The surface this nanobody covered was a patch of beta strands rich in alanine, glycine and valine, bordered by loops carrying a few polar and charged side chains. It belongs to an AMIN-like domain-containing (lipo)protein from Arsenicicoccus. Every structure and binding outcome described here was computed, not measured.

Target sequence: MSALTRRLAAATTALAAVGAVSVTTLPAADAATSCRVRWGSQNKAINLSSPVTGTPVADLRTGHHACYDRVVFELKGRTGATVAGYVGTARSPQVIAVGSRTNLVPMGVKPGQALPTRFSTVRGVVYAGKVDGLDAVGIVTRARLPYRVFVVKGPGANNRVVVDVAHRW

Starting nanobody: QVQLVESGGGLVRPGGSLRLSCAASGSPFIFSRMGWYRQAPGKQRELVARILFGILTTYADSVKGRFTISRDNAKNAVYLQMNSLKPEDTAVYYCNAGNFLSLTQDYWGQGTQVTVSS

The predicted pose of the binder on its target:
Amino acid sequence: MSALTRRLAAATTALAAVGAVSVTTLPAADAATSCRVRWGSQNKAINLSSPVTGTPVADLRTGHHACYDRVVFELKGRTGATVAGYVGTARSPQVIAVGSRTNLVPMGVKPGQALPTRFSTVRGVVYAGKVDGLDAVGIVTRARLPYRVFVVKGPGANNRVVVDVAHRW
Amino acid sequence: QVQLVESGGGLVRPGGSLRLSCAASGSPFIFSRMGWYRQAPGKQRELVARILFGILTTYADSVKGRFTISRDNAKNAVYLQMNSLKPEDTAVYYCNAGNFLSLTQDYWGQGTQVTVSS
């Protein structure tokens, strides 16, 4: 152990991360008593009737919040038909698959690339390439948890497809 | 053991209708992707219709407006309503199932014959 390095010593660095300590364990797990959500874990969709295809991605971001982890696909324009759902079995890693008729990743991201995200609930975001004619991303989660998918306008002419994954049921 | 079983094929006159059904059994999970392919004699197997997550549909251009894929989200079952049938729709129709982003194998039914003939 090392209180500090034990947490991070895995890299060995023991790199002994010197600096600000990131304390994410307490808020994520225990704060959930006020974080009940009614989102469910069933398949979801937005913009099914949209004819829009191919909108480029301005940015792909992730963030940790008190009640959920957030993945944001910021598009340089209008959103298109987008679906999401958990894939796999109870014994496999839990992944929310996201498929869209627009792009989901910035130009230059290649299939198989993982984005550097290791929050308490969202453990990774992996680009899968084009699958069944859709741009496709897997959001790796620690468990099958409630999630929501929605669109927020802005900034400017951009639109953001947002996937929130709750920390608990 | 996963099995896909088609039913509903047969012989119809041009302009007629058929409804195909496919049920999966033995699967440890609900497939996120199900669909119908067809193969006419001497031709390559082609996609007819696909439904993803029980929500997003894709159709071959040759069947748009005439065929409708649907699914019972609570079951591993998929349906194909075929209206305004033409002789060119004559083929063996195969049910297909798998998962989106799947690292697991796809499954195929044995096929059901559809014949459209005067």

Numbering is sequential along each chain, not an antibody scheme. Mutations are always in the binder, and each mutant was built from and compared with the best design so far, initially the starting nanobody.

The first mutant changed Phe53 to Ile and Leu56 to Phe, both in CDR2. Phe53 had lain against the target's Asn43, Val83, Ala84, Gly85 and Val87, with a backbone hydrogen bond to Asn43, while Leu56 touched target Val83 and Leu134. The pair was predicted to destabilize the complex severely, and no reliable binding mode emerged. Branching near the backbone at 53 or extra bulk at 56 may have fitted poorly.

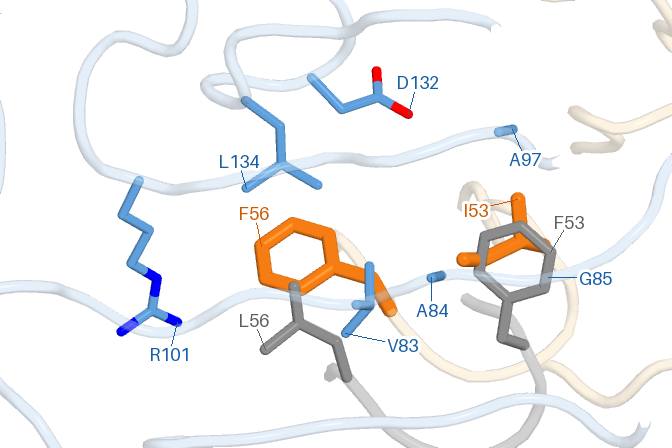
Phe53 to Ile and Leu56 to Phe near target Val83, Gly85 and Leu134, with old side chains gray, new ones orange and target residues blue. In every panel, a dashed line is a polar contact in that particular model; the description keeps to bonds found in a majority of the models.

Next came Phe29 to Leu, Phe53 to Tyr and Thr58 to Tyr. Phe29, in CDR1, had rested on the target's Thr89, and Thr58 only grazed its Arg101. Predicted affinity fell sharply, with no dependable placement of the binder. A hydroxyl at 53 could be costly to bury against a mostly nonpolar strand, though either other mutation might have been responsible.

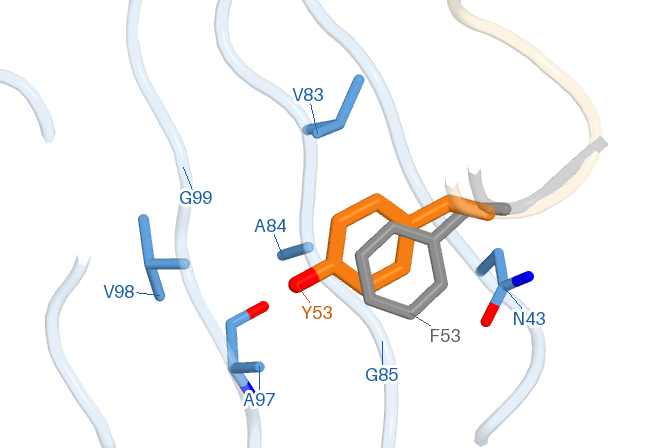
Phe53 to Tyr beside target Asn43, Val83, Ala84 and Gly85.

Phe29 to Tyr, Phe53 to Leu and Ile55 to Gly were then combined. Ile55 had covered the target's Asn43, Lys44, Ala45, Leu48 and Val83. This set was predicted to be strongly deleterious and left the pose uncertain. Glycine removes the side chain and loosens the backbone, making position 55 a plausible cause.

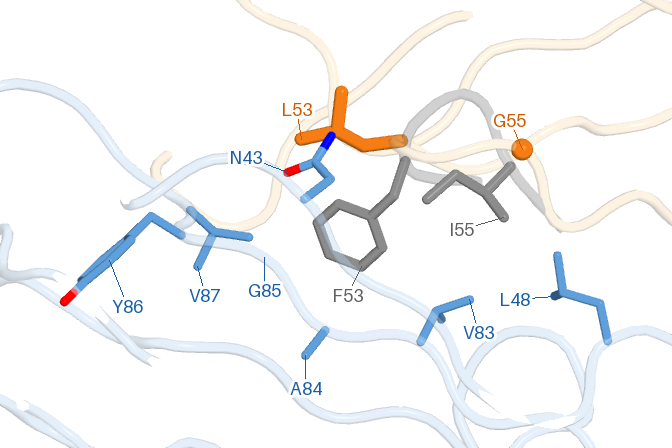
Phe53 to Leu and Ile55 to Gly, overlaid on the earlier pose near target Asn43, Leu48 and Val83.

Another mutant carried Pro28 to Thr, Phe53 to Asp and Thr57 to Val. Pro28 had brushed target Thr89, and the backbone of Thr57 hydrogen-bonded to target Arg101. Predicted affinity dropped steeply, and the binder found no convincing position. Aspartate probably suited the site poorly, since the target residues around Phe53 offered no positive charge.

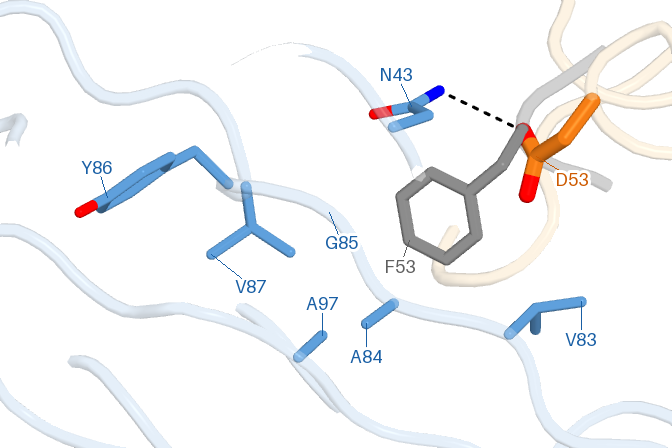
Phe53 to Asp among target Asn43, Val83, Gly85 and Val87.

Leu52 to Gln and Leu56 to Gly were tried with Phe100 to Lys in CDR3. Both leucines had touched the target's Val83, and Phe100 spread over its Ala97, Gly99, Val131, Leu134 and Ala136. The combination was predicted to destabilize the complex greatly, without yielding a trustworthy pose. Three hydrophobic side chains disappeared at once, which likely explained the loss.

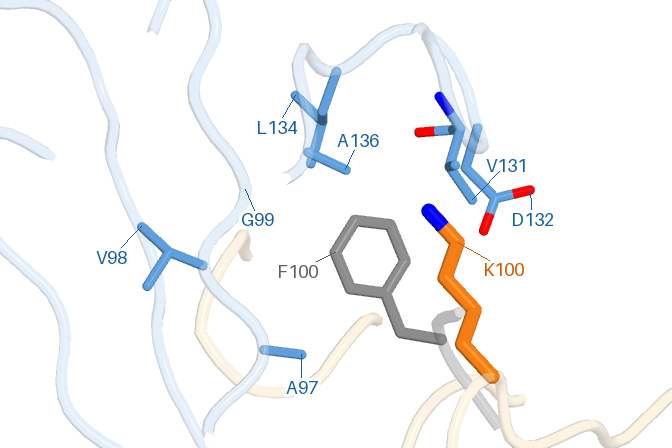
Phe100 to Lys, overlaid on the earlier pose by target Ala97, Val131, Leu134 and Ala136.

Phe53 to Thr and Thr57 to Asn altered the two residues whose backbones bonded to target Asn43 and Arg101, respectively. The result was predicted to be highly deleterious, with no well-defined complex. Backbone bonds can survive a substitution, so the likelier problem was that short, polar threonine could not replace the ring's packing.

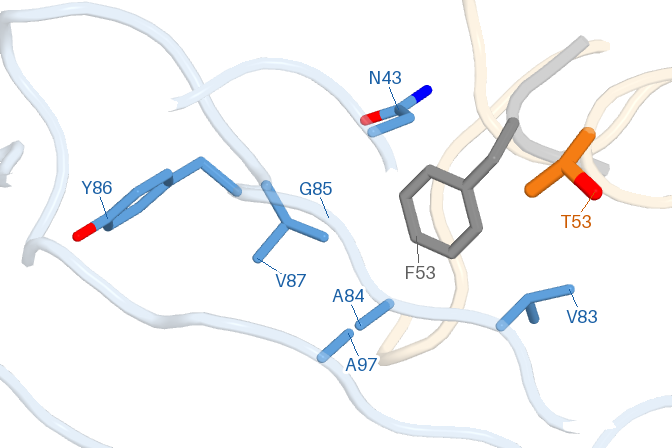
Phe53 to Thr facing target Asn43, Val83, Ala84 and Gly85.

The following mutant had Arg50 to Thr, Leu52 to Met and Ile55 to Tyr. These CDR2 residues had met the target's Asp132, Val83 and the stretch around Lys44, respectively. Predicted affinity fell a long way, and the docking was unreliable. Losing a positive charge beside Asp132 or crowding a ring into position 55 could each have contributed.

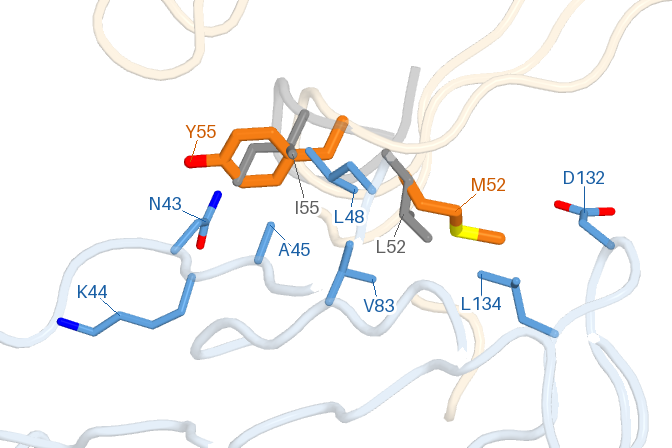
Ile55 to Tyr and Leu52 to Met near target Lys44, Ala45, Val83 and Leu134.

Ser32 to Asp was paired with Ile55 to Leu. Ser32, in CDR1, had scarcely reached target Val87, whereas Ile55 spanned target Asn43 to Ala45, Leu48 and Val83. The pair was predicted to stabilize the complex and became the best design so far. Asp32 still only skimmed Val87. Leu55 kept Asn43, Lys44 and Ala45 but released the other two, while binder Leu56 picked up target Leu48 and Arg101. The loop may have settled more comfortably, although neither mutation was tested alone.

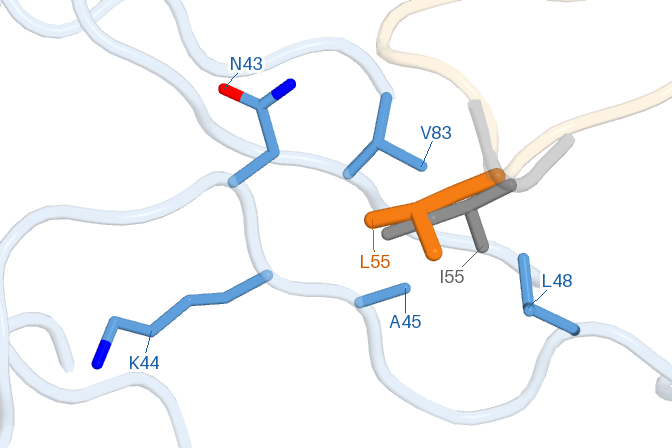
Ile55 to Leu alongside target Asn43, Lys44, Ala45 and Leu48.

On that background came Leu52 to Met, Leu55 back to Ile and Phe100 to Met. Leu52 had touched target Val83, Leu55 the Asn43 stretch, and Phe100 the patch around Ala97 and Ala136. Predicted affinity fell. Met52 moved to Leu134, Ile55 recovered its original contacts, and Met100 held only Gly99, Val131 and Ala136. Binder Arg50 gained a salt bridge to target Asp132, while Leu56 lost Arg101. Two flexible methionines may have been costlier to order, but the contacts gave no clear explanation.

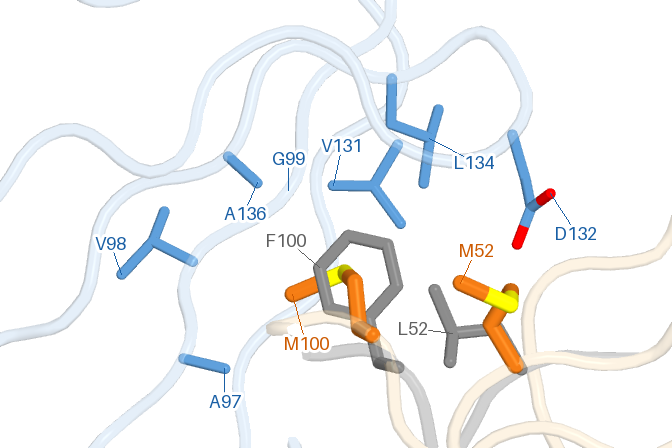
Phe100 to Met and Leu52 to Met near target Gly99, Val131, Leu134 and Ala136.

Arg33 to Tyr, Leu52 to Asn and Leu101 to Ile touched all three CDRs. Arg33 had formed a salt bridge with target Asp132, Leu52 sat on Val83, and binder Leu101 lay on Ala97. Together they were predicted to be very deleterious, and no credible pose remained. Removing the ion pair while making position 52 polar was a likely cause.

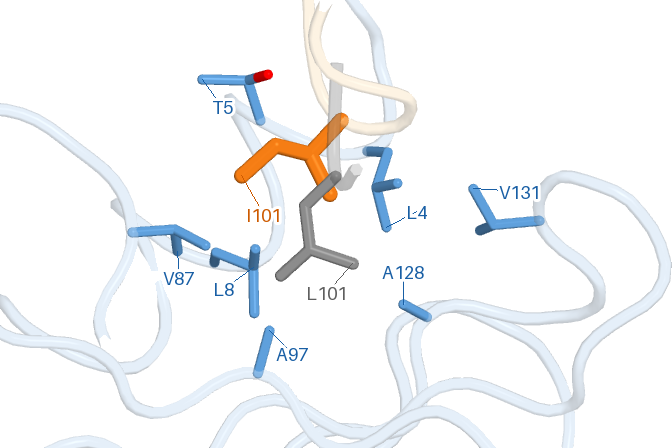
Leu101 to Ile, overlaid on the earlier pose near target Val87, Ala97 and Ala128.

Asp32 went back to Ser alongside Thr58 to Arg and Phe100 to Arg. Asp32 had been at the edge of target Val87, Thr58 now hydrogen-bonded to target Arg101, and Phe100 covered its nonpolar patch. Predicted affinity plunged, leaving the binding mode unresolved. Arg58 might have repelled Arg101, and Arg100, like lysine earlier, would have brought charge to a greasy surface.

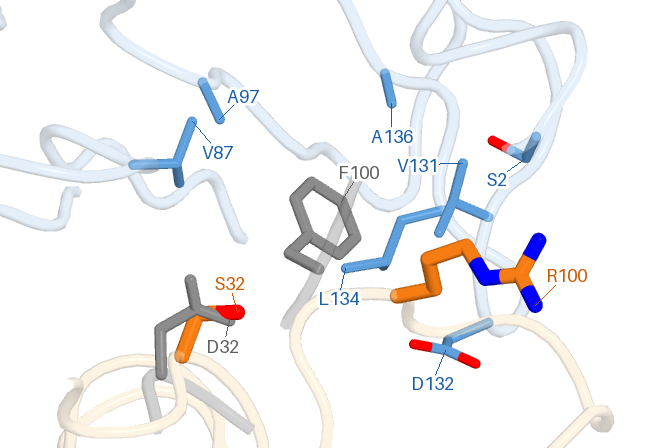
Phe100 to Arg and Asp32 to Ser, overlaid on the earlier pose by target Val87, Ala97, Val131 and Leu134.

Arg33 to Tyr appeared again, with Arg50 to Lys and Leu101 to Tyr. Both arginines had contacted target Asp132, and Leu101 touched Ala97. This mutant was predicted to destabilize the complex heavily and could not be placed with confidence. Lysine may have been an inadequate stand-in for two arginines, or tyrosine too bulky at 101.

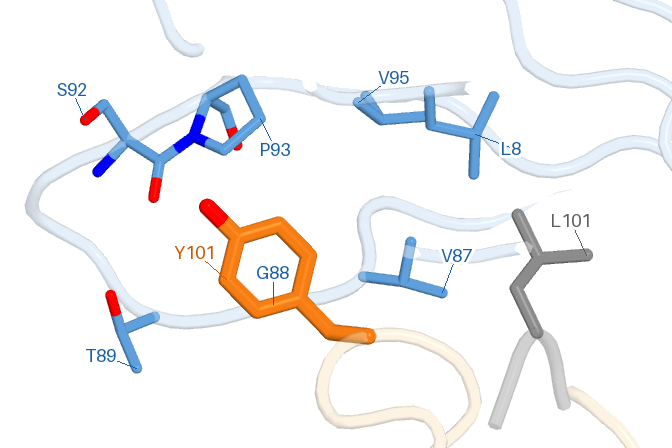
Leu101 to Tyr, overlaid on the earlier pose near target Val87, Pro93 and Val95.

Phe53 to Leu was revisited with Asn99 to Leu and Leu103 to Pro. Phe53 and Leu103 had both touched target Val87, while Asn99 had no consistent partner. The trio was predicted to be beneficial and was carried forward. Leu53 gave up Val87 but retained the other contacts and the backbone bond to Asn43. Pro103 met Val131, and Leu99 made no lasting contact. Binder Asp32 closed onto Val87, Arg33 reached Val131 and Arg50 formed a salt bridge with Asp132, although Leu56 and Thr57 lost target Arg101. Proline may have steadied CDR3. Leucine was evidently acceptable at 53 here, which pointed to Gly55 or Tyr29 as the earlier difficulty.

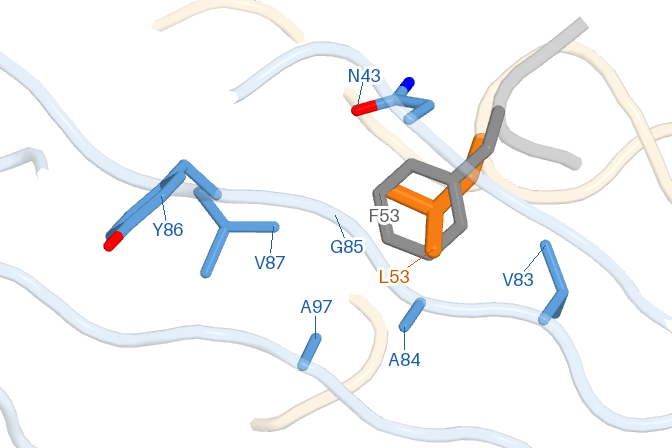
Phe53 to Leu against target Asn43, Val83, Ala84 and Gly85.

Then came Leu52 to Ile, Phe100 to Leu and Ser102 to Arg. Leu52 had rested on target Val83 and Phe100 on Gly99, Val131, Leu134 and Ala136, while Ser102 had no regular contact. Predicted affinity rose, making this the best design so far. Ile52 shifted to Leu134, Leu100 sat on Ala97 and Ala136, and Arg102 found no steady partner. Binder Thr57 and Thr58 regained hydrogen bonds to target Arg101, and Leu101 traded Ala136 for Ala128. A compact hydrophobe at 100 perhaps let both loops seat better, though the credit could not be divided.

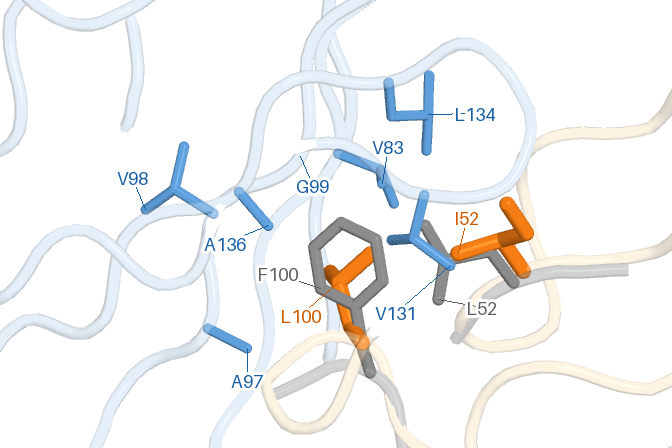
Phe100 to Leu and Leu52 to Ile near target Ala97, Leu134 and Ala136.

Arg50 to Gln, Ile52 to Val and Leu55 to Thr followed. Arg50 had been paired with target Asp132, Ile52 lay on Leu134, and Leu55 covered Asn43 through Ala45. The mutations were predicted to be deleterious. Gln50 still hydrogen-bonded to Asp132 and Val52 kept Leu134, but Thr55 only brushed Ala45, Leu48 and Val83. Losing the salt bridge and thinning the packing probably outweighed a renewed contact between binder Leu56 and target Arg101.

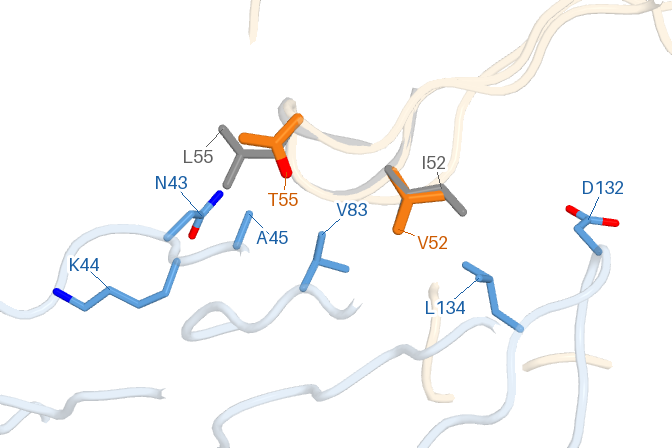
Leu55 to Thr and Ile52 to Val near target Lys44, Ala45, Val83 and Leu134.

A further mutant combined Asp32 to Glu, Leu100 to His and Leu101 to Ile. Asp32 had touched target Val87, Leu100 Ala97 and Ala136, and Leu101 Ala97, Ala128, Val137 and Gly138. Predicted affinity fell substantially. Glu32 stayed on Val87, His100 met Gly99, Leu134 and Ala136, and Ile101 touched only Val95 and Ala128. Binder Pro103 also lost target Ala128 and Gly129. A polar ring next to a differently branched residue seemed to have unseated part of CDR3.

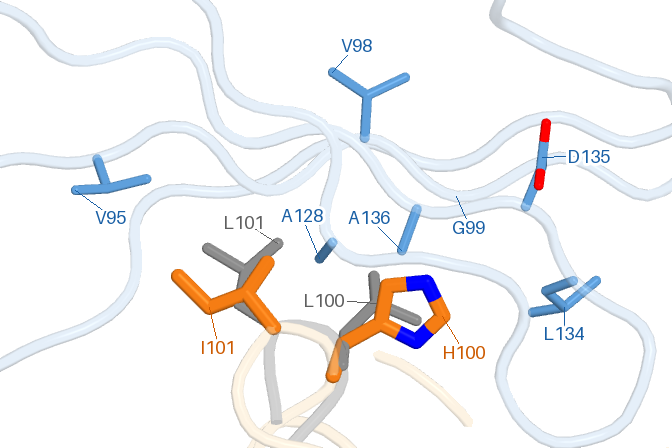
Leu101 to Ile and Leu100 to His by target Val95, Gly99, Ala128 and Ala136.

Arg33 to Glu came with Ile52 to Leu and Leu100 to Gln. Arg33 had touched target Val131 and bridged to Asp132, Ile52 met Leu134, and Leu100 covered the two alanines. These were predicted to destabilize the complex markedly. The pose shifted, with Glu33 disengaged, Leu52 on Val83 and Gly99, and Gln100 just skimming Ala128 and Val131. Binder Thr58 lost its hydrogen bond, and Leu101 lost target Val137. Repulsion from Asp132 and an amide on the nonpolar patch were the likely causes.

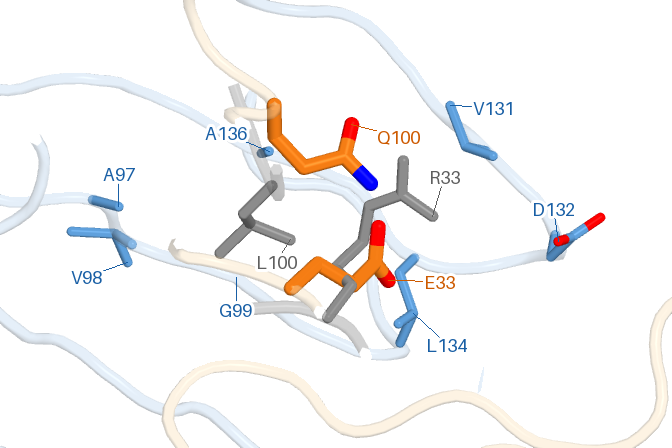
Leu100 to Gln and Arg33 to Glu near target Ala97, Val131, Asp132 and Ala136.

Arg33 to Leu, Arg50 to Tyr and Leu53 to Pro replaced both salt-bridge partners of target Asp132 and the residue bonded through its backbone to Asn43. Predicted affinity collapsed, and no reliable arrangement was found. Besides the lost charges, proline restricts the backbone and may have distorted CDR2.

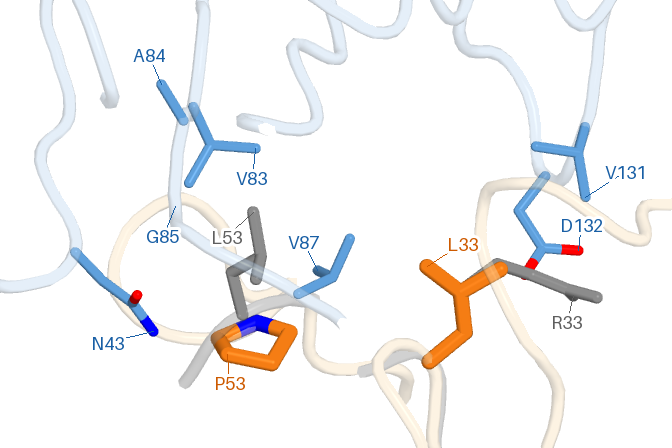
Leu53 to Pro and Arg33 to Leu, overlaid on the earlier pose near target Asn43, Val83, Val131 and Asp132.

The best design overall was the mutant that introduced Ile52, Leu100 and Arg102, retaining Asp32, Leu53, Leu55, Leu99 and Pro103 from before. Its predicted affinity was far higher than that of the starting nanobody, and its interface was modelled with confidence.

Final nanobody: QVQLVESGGGLVRPGGSLRLSCAASGSPFIFDRMGWYRQAPGKQRELVARIILGLLTTYADSVKGRFTISRDNAKNAVYLQMNSLKPEDTAVYYCNAGLLLRPTQDYWGQGTQVTVSS

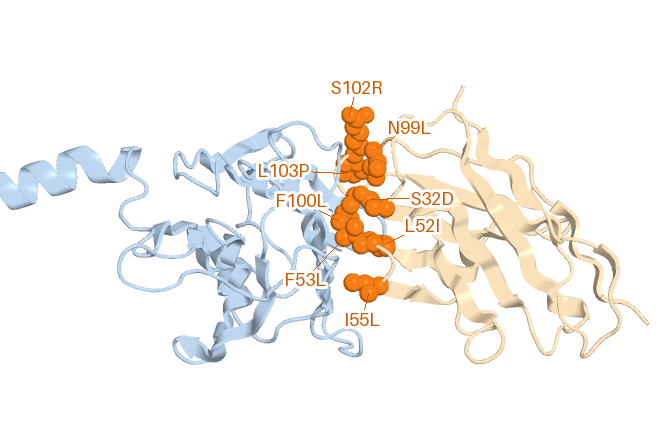
The whole final complex, with the target pale blue, the binder pale orange and side chains that differ from the start as orange spheres.

For this target, the predictions favored medium-sized aliphatic side chains over the strands, with polar anchors at the loops. In CDR2, that meant Ile52 on target Leu134, Leu53 across Val83 to Gly85 with its backbone bonded to Asn43, Leu55 along Asn43 to Ala45, and Leu56 on Leu48, Val83 and Leu134. In CDR3, Leu100 and Leu101 shared target Ala97 and covered Ala128 and Ala136 to Gly138, while Pro103 lay on Ala128, Gly129 and Val131. Binder Arg33 and Arg50 both paired with target Asp132, and Thr57 and Thr58 hydrogen-bonded to target Arg101.

The predictions disfavored replacing either anchoring arginine, putting polar or charged side chains at 53 or 100, and using glycine, threonine or tyrosine at 55. Mutants that replaced Leu101 also fared poorly. Because mutations always came in groups, these preferences remained inferences from combinations.